The target was 2-oxo-4-hydroxy-4-carboxy-5-ureidoimidazoline decarboxylase from Bacillaceae.

Target sequence: MNNVSIQYINQLSKQHFVSLVGDIFEHSAWVAEEVYPKRPFSSVEQLHEKMKEIVAQASAEKQLELLQAHPNLGANIAMTSASTAEQTKAGLQNLTQDEYEQFSSLNQTYMEKFPFPFILAVRGKQKEDIYKAMQNRLLNTEQAEFDTALEEVYKIAFFRLTDKVIEDKEAKKRA

Starting binder sequence: MIKKKAKKFAKKMEKKFKKKFGEEPEIKKHPYRKFEIKGKTVYRLLVSFTHKGKIYLAGKVIIE

In silico complex, binder last:
Amino acid sequence: MNNVSIQYINQLSKQHFVSLVGDIFEHSAWVAEEVYPKRPFSSVEQLHEKMKEIVAQASAEKQLELLQAHPNLGANIAMTSASTAEQTKAGLQNLTQDEYEQFSSLNQTYMEKFPFPFILAVRGKQKEDIYKAMQNRLLNTEQAEFDTALEEVYKIAFFRLTDKVIEDKEAKKRA
Amino acid sequence: MIKKKAKKFAKKMEKKFKKKFGEEPEIKKHPYRKFEIKGKTVYRLLVSFTHKGKIYLAGKVIIE
């Protein structure tokens, strides 16, 4: 486990900082590059909030590019990489043929309706939760779903960040 | 011309799939679609491939 403290992060060069947290937002190292000058960070939560603020204030083009960079949860089940572990925990790798067809059909409908992949933070969810979320989100307008997808990206980023970075209180517990 | 870009995208994805999986894909071309996102005109290009009972989707977005 390669967790680092927030104090360690505050002392990194830009190059090392971006190397460490540049993948927190999928294929979007510019978020790490833009947040670096906001050091020092007081906590993992503050780091996440400042990264989120940078994304929220970015152009629609950058936000859409960020959404487009994510692997498709429901349609590309067999082609995922980092998200495969999270999909496996939710049971997506053990679907029956009928379940696979249902997910695939919903995902195709989603991709036809919205110009970005279906994005959901699946940690702590089961396949029934994911299926229901897809059905409900298909009812959203394009703008509402764009905003919802960004919120899911922020959740995913928080999980990724907390997997890499611990607060000093957590670091002392290990000692 | 979005129609030309959609055709070019589909050919590019067909080549990538063939290279990755070593065989000709079963391909379905979806009509491109126009969207309005935060005041920007956005076109989505979409193709799907079936290989060994699995469906793969490839999308591209063009912002005007």
């Amino acid at each position: 486990m390669n967790n680092v403290s927030i104090q360690y992060i505050n002392q990194l060069s830009k190059q090392h900082f971006v190397s460490l947290v540049g993948d927190i937002f999928e294929h979007s190292a510019w978020v790490a590059e833009e947040v670096y000058p906001k050091r020092p960070f007081s906590s993992v939560e503050q780091l996440h909030e400042k990264m989120k603020e940078i994304v929220a204030q970015a152009s629609a083009e950058k936000q859409l590019e960020l959404l487009q960079a994510h692997p498709n949860l429901g349609a590309n089940i067999a082609m995922t990489s980092a998200s495969t572990a999270e999909q496996t925990k939710a049971g997506l790798q053990n679907l029956t043929q009928d379940e696979y067809e249902q997910f695939s059909s919903l995902n195709q409908t989603y991709m036809e309706k919205f110009p970005f992949p279906f994005i959901l933070a699946v940690r702590g969810k089961q396949k029934e939760d994911i299926y229901k979320a897809m059905q409900n989100r298909l009812l959203n307008t394009e703008q509402a779903e764009f905003d919802t997808a960004l919120e899911e990206v922020y959740k995913i980023a928080f999980f990724r960040l907390t997997d890499k970075v611990i607060e000093d209180k957590e670091a002392k517990k290990r000692a | 011309m979005i129609k030309k870009k959609a055709k070019k995208f589909a050919k590019k994805m067909e080549k990538k799939f063939k290279k990755k999986f070593g065989e000709e894909p079963e391909i379905k071309k979806h009509p491109y679609r126009k969207f309005e996102i935060k005041g920007k005109t956005v076109y989505r290009l979409l193709v799907s491939f079936t290989h060994k009972g699995k469906i793969y989707l490839a999308g591209k977005v063009i912002i005007e």

Every structure and outcome you'll hear about was predicted by computer and judged at the interface, and none was measured.

## Design 1

We began with L to P at position 57, on the binder's fourth strand. The leucine had packed against the target's N107, Q108 and M111, and its backbone hydrogen-bonded to N76. In terms of predicted binding, this was a step backward from the starting design, our reference. No reliable pose emerged, but proline lacks a backbone NH and may have distorted the strand.

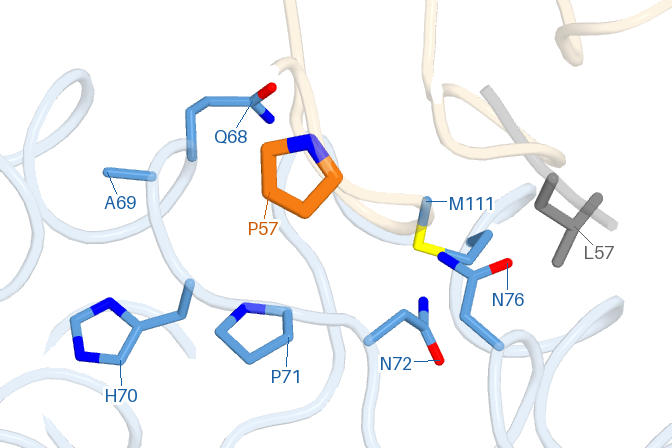
L to P at position 57, overlaid on the reference pose near target N72, N76 and M111, with the old side chain gray, the new one orange and target residues blue. Each close-up shows one of several predicted models, with close polar atoms joined by dashes; the text counts only contacts that most of the models share.

## Design 2

Next came K to M at position 20, R to E at position 33 and I to W at position 55. The lysine had touched target M79, the arginine had hydrogen-bonded to the backbone of E112, and the isoleucine's backbone had bonded to Y100. Relative to the reference, predicted binding deteriorated. The binder's placement was uncertain, and I couldn't blame any one replacement.

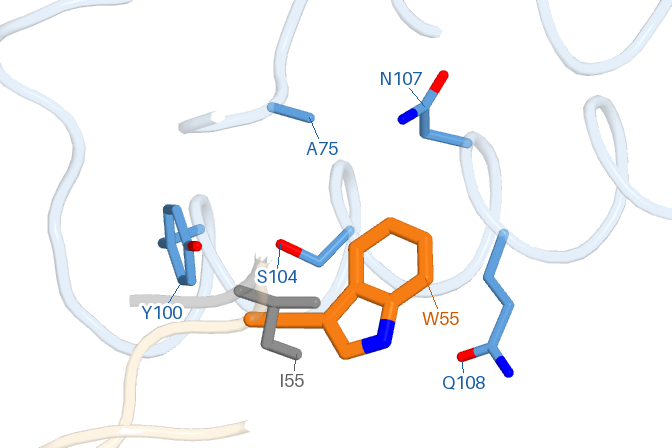
I to W at position 55, beside target Y100, S104 and Q108.

## Design 3

This design combined V to I at position 42, L to V at position 57 and K to R at position 60. V42 had rested on target L64, L57 lay against N107, Q108 and M111, and K60 only grazed Q68. For this variant, predicted affinity fell. All three replacements were conservative, and without a trustworthy pose the cause stayed open.

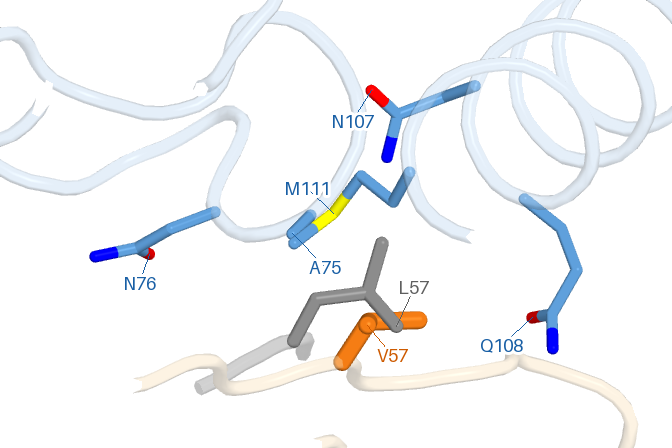
L to V at position 57, beside target N107, Q108 and M111.

## Design 4

L to A at position 57 shortened the side chain that had reached target N107, Q108 and M111. My read of the prediction: probably a loss in affinity. The model couldn't settle on a pose, though the starting interface may have depended on that leucine's packing.

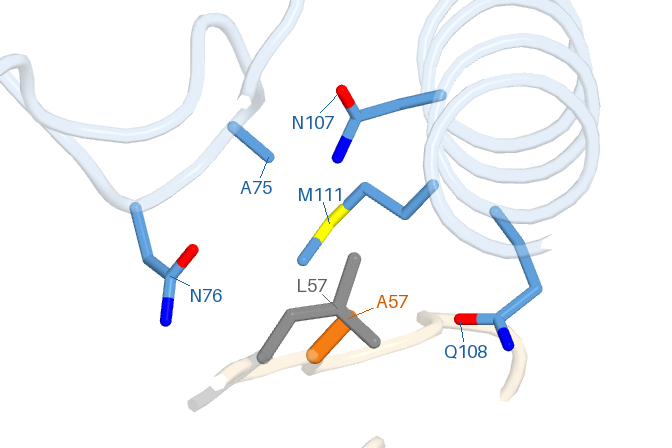
L to A at position 57, near target N76, Q108 and M111.

## Design 5

K to Q at position 40 replaced a third-strand lysine that had formed a salt bridge with target E61. The computed effect on binding was about neutral, so the reference stayed. The glutamine leaned on target A60 instead, suggesting that the charge pair had contributed little, as is common for exposed salt bridges.

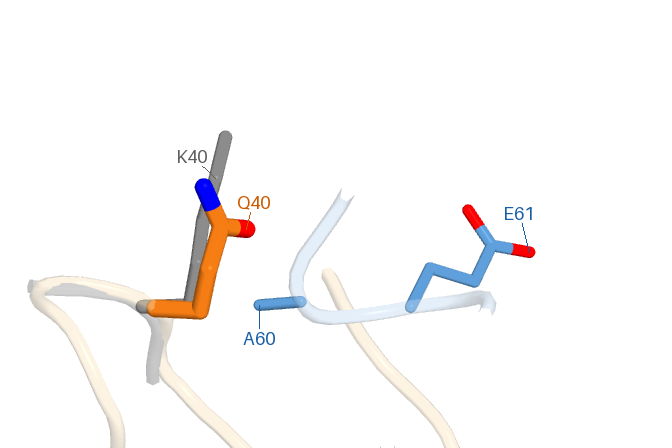
K to Q at position 40, with target A60 and E61.

## Design 6

L to K at position 57 put a charge where leucine had met target N107, Q108 and M111. The predicted direction for binding was downward. No convincing pose appeared, so I could only guess that a long, charged side chain sat poorly beside the methionine.

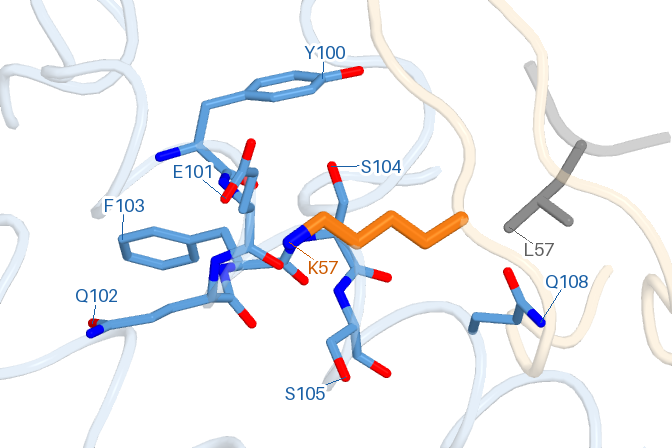
L to K at position 57, overlaid on the reference pose near target Y100, S104 and Q108.

## Design 7

Here we had I to T at position 37, Y to F at position 56 and L to T at position 57. The old residues had packed, respectively, on target F146, on M79, and on N107, Q108 and M111. In terms of modelled binding, this was a large step backward. The pose was unresolved. Making two greasy contacts more polar may have hurt, but the effects couldn't be separated.

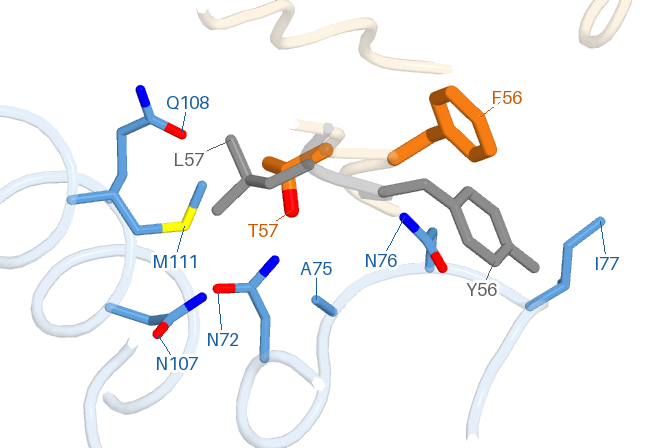
Y to F at position 56 and L to T at position 57, near target N76, Q108 and M111.

## Design 8

I to K at position 63 changed a residue near the binder's end that had packed on target E61 and L64. Predicted binding weakened against the reference, and the pose became doubtful. Lysine might have paired with the glutamate, but presumably it covered L64 less well than isoleucine had.

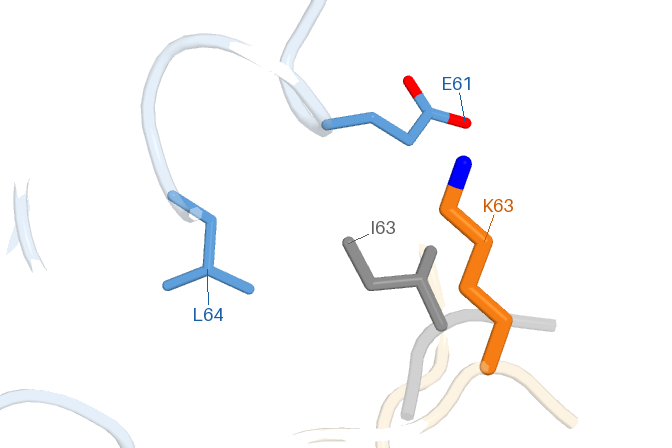
I to K at position 63, overlaid on the reference pose beside target E61 and L64.

## Design 9

Then came R to M at position 44, on the third strand. The arginine had hydrogen-bonded to the backbone of target M111 and E112 while packing on E112 and P115. For this variant, expected affinity dropped. There was no dependable pose, but methionine's side chain cannot donate hydrogen bonds, so it likely left those backbone carbonyls without a partner.

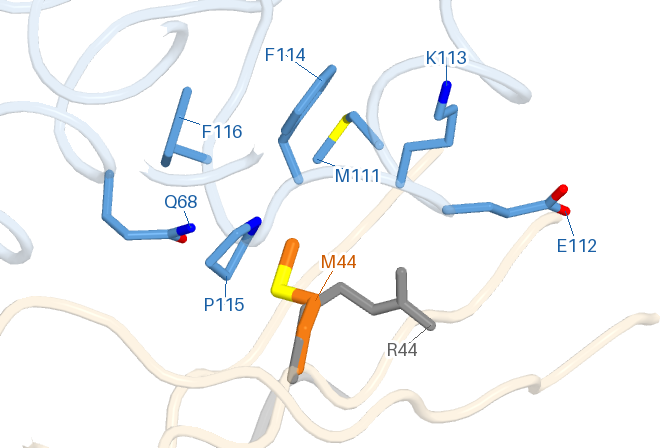
R to M at position 44, with target M111, E112 and P115.

## Design 10

G to L at position 59 added a side chain on the fourth strand, where glycine had merely brushed target Q68. My read of the model: probably a gain in affinity. The leucine packed on target M111, P115 and F116, apparently filling a hydrophobic space that glycine had left empty. This design became the reference.

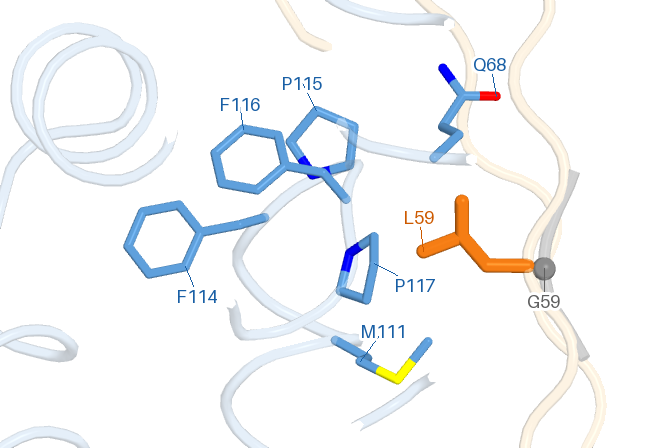
G to L at position 59, among target M111, P115 and F116.

## Design 11

L to W at position 59 enlarged the residue sitting on target M111, P115 and F116. The replacement was predicted to be unfavorable. Tryptophan hydrogen-bonded to Q68 and touched M111 and P117, but it left P115 and F116, and the binder's L57 lost target N107. The ring was probably too bulky for the space leucine had filled.

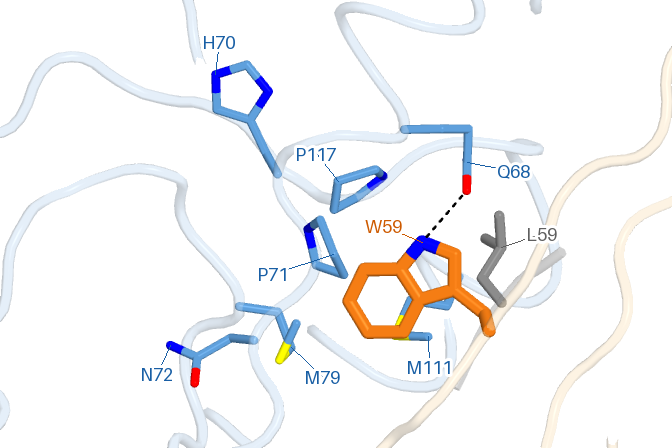
L to W at position 59, near target Q68, M111 and P117.

## Design 12

This one joined R to E at position 44, K to A at position 54 and I to K at position 55. R44 had bonded to the backbone of target M111 and E112, K54 had skimmed Y100, and I55's backbone had bonded to Y100. Computed binding went sharply downward, with no credible pose. A glutamate facing carbonyls and the acidic E112 was a plausible cause, though it wasn't tested alone.

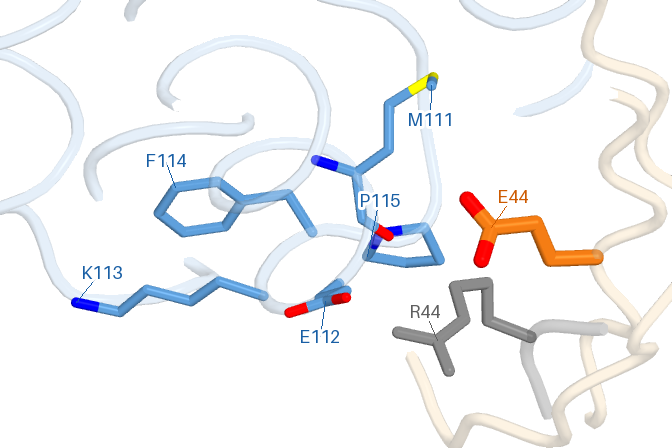
R to E at position 44, facing target M111, E112 and P115.

## Design 13

We then saw R to S at position 33, I to E at position 55 and L to I at position 57. R33 had bonded to the backbone of target E112, I55's backbone to Y100, and L57 had packed on N107, Q108 and M111. For predicted binding, this was a long step back from the reference. The binder couldn't be placed with confidence, which left the loss unexplained.

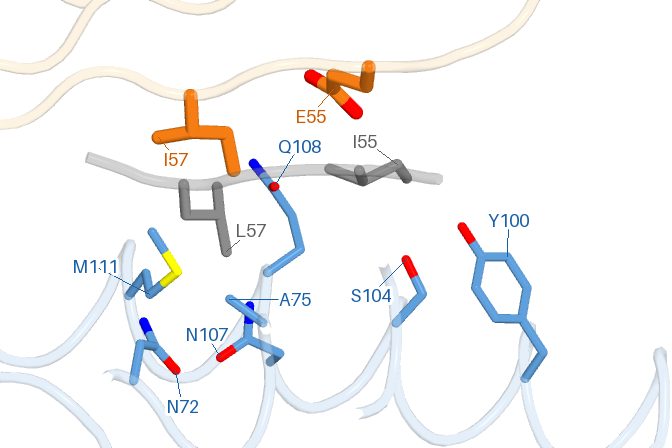
I to E at position 55 and L to I at position 57, near target Y100, Q108 and M111.

## Design 14

This design brought together K to R at position 38, K to I at position 54 and L to S at position 57. K38, in a loop, had packed on target A60 and F146 and hydrogen-bonded to Q63 and, through the backbone, Q143. K54 had just reached Y100, and L57 lay on N107, Q108 and M111. Relative to the reference, predicted binding improved greatly, and all three replacements were carried forward.

R38 kept target A60, F146 and Q63, lost the Q143 bond and gained a salt bridge with D147. I54 packed on Y100, while S57 only lightly touched N72, Q108 and M111. The binder's K52 and I55 gained backbone hydrogen bonds to target Q97 and S104, respectively. With L59 now covering M111, a small residue at 57 may have let the strand settle differently, but no single replacement could claim the credit.

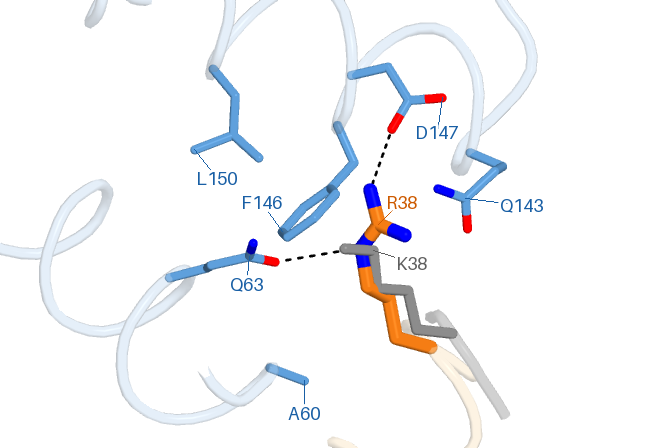
K to R at position 38, with target A60, Q63, F146 and D147.

## Design 15

S to D at position 57 added a negative charge to the residue grazing target N72, Q108 and M111. Predicted affinity fell steeply. Aspartate hydrogen-bonded to N107 and Q108 and packed on M111, and the binder gained contacts with target E142 and Q143. However, its I37 lost P115, K52 lost Q97 and I54 lost Y100. The new bonds seemed to shift the binder off more valuable contacts.

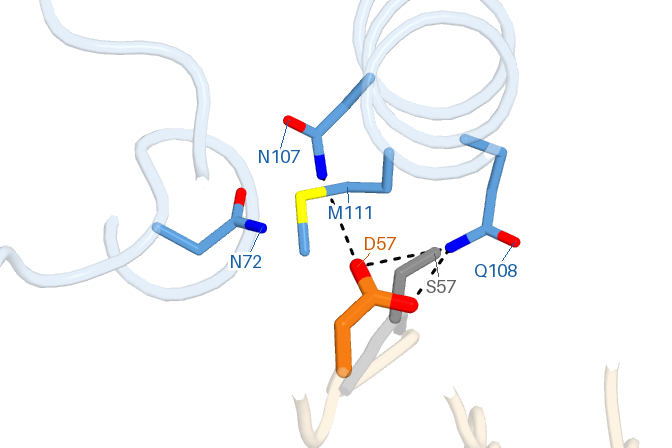
S to D at position 57, among target N72, N107, Q108 and M111.

## Design 16

F to Y at position 49 added a hydroxyl to a third-strand residue with no persistent target contact. My read of the prediction: probably no real difference. Tyrosine found no lasting partner either, which likely explained it, and the reference stood.

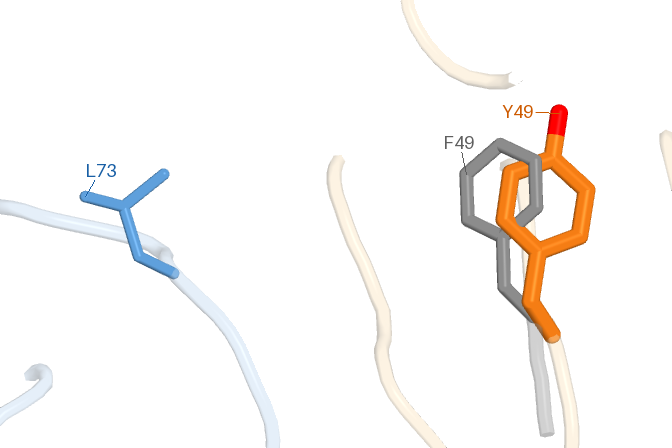
F to Y at position 49, with target L73.

## Design 17

Here the replacements were K to E at position 3, L to F at position 45 and I to V at position 63. Only I63 had steadily touched the target, at E61 and L64. The set was computed to be strongly unfavorable. Valine kept E61 but lost L64, while the other two still made no stable contact. That lost packing may have mattered, as might changes within the binder's own fold.

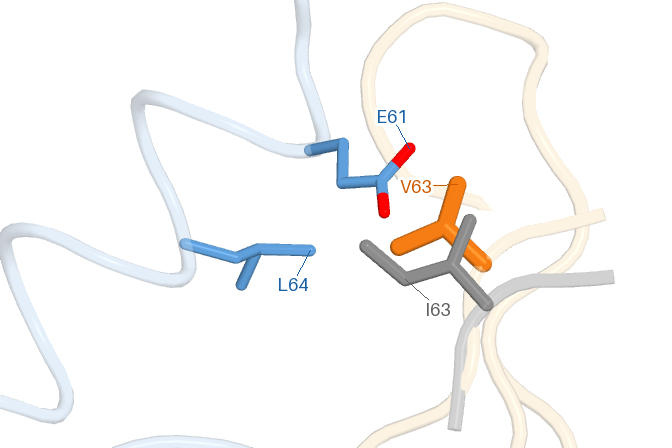
I to V at position 63, beside target E61 and L64.

## Design 18

K to V at position 29 altered a first-strand residue that had no regular contact with the target. Modelled binding moved in neither direction to speak of, and the reference was retained. Valine also stayed clear of the target, so the interface presumably didn't notice.

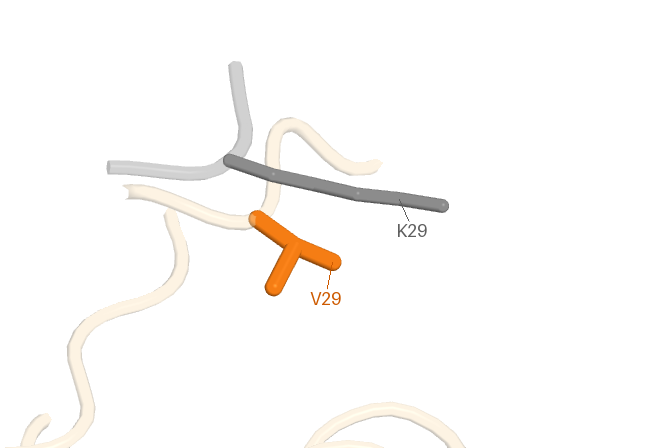
K to V at position 29, with no target residue close enough to draw.

## Design 19

F to P at position 35 replaced a second-strand ring that had packed on target K113, F114, P115 and E142. In terms of predicted binding, this was a major step backward. Proline kept only P115, and small gains by the binder's I37, R38 and V42 didn't compensate. The likely costs were the lost aromatic surface and a disturbed strand.

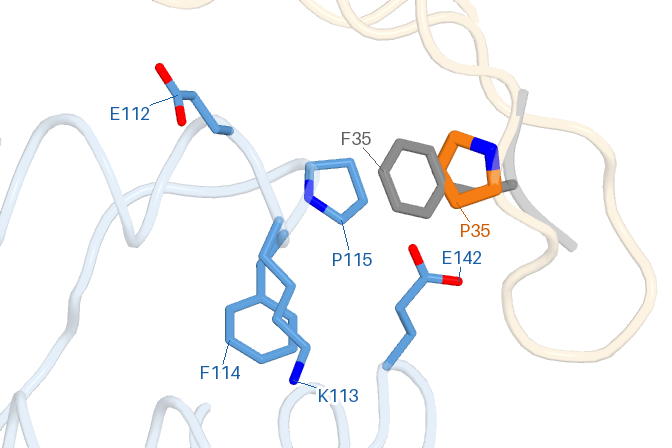
F to P at position 35, near target K113, F114, P115 and E142.

## What the target wanted

The best overall was design 14, predicted to bind far better than the start, with a confidently modelled interface. It carried G to L at position 59, K to R at position 38, K to I at position 54 and L to S at position 57.

Final binder sequence: MIKKKAKKFAKKMEKKFKKKFGEEPEIKKHPYRKFEIRGKTVYRLLVSFTHKGIIYSALKVIIE

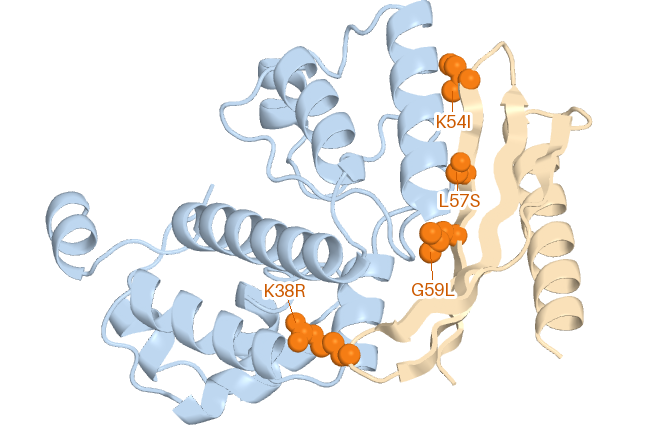
The whole final complex, with the target pale blue, the binder pale orange and the side chains that differ from the start as orange spheres.

The predictions favored hydrophobic coverage around the target's P115: an aromatic residue at binder position 35, and leucine at 59, reaching M111 and F116. The binder's I37 covered target P115 and F146, L46 lay on M111 and E112, V61 on Q68 and P115, and V42 and I63 on L64.

They also favored arginine at binder position 44, donating hydrogen bonds to the target's backbone at M111 and E112, with R33 bonding nearby and pairing with E142. R38 against target D147, I54 on Y100 and a small, neutral S57 were supported only as a set, in the presence of L59.

Binder positions 29, 40 and 49 tolerated the replacements tried. What the predictions argued against was proline at 35 or 57, charge at 57 or 63, losing the arginine at 44, and either no side chain or one as large as tryptophan at 59.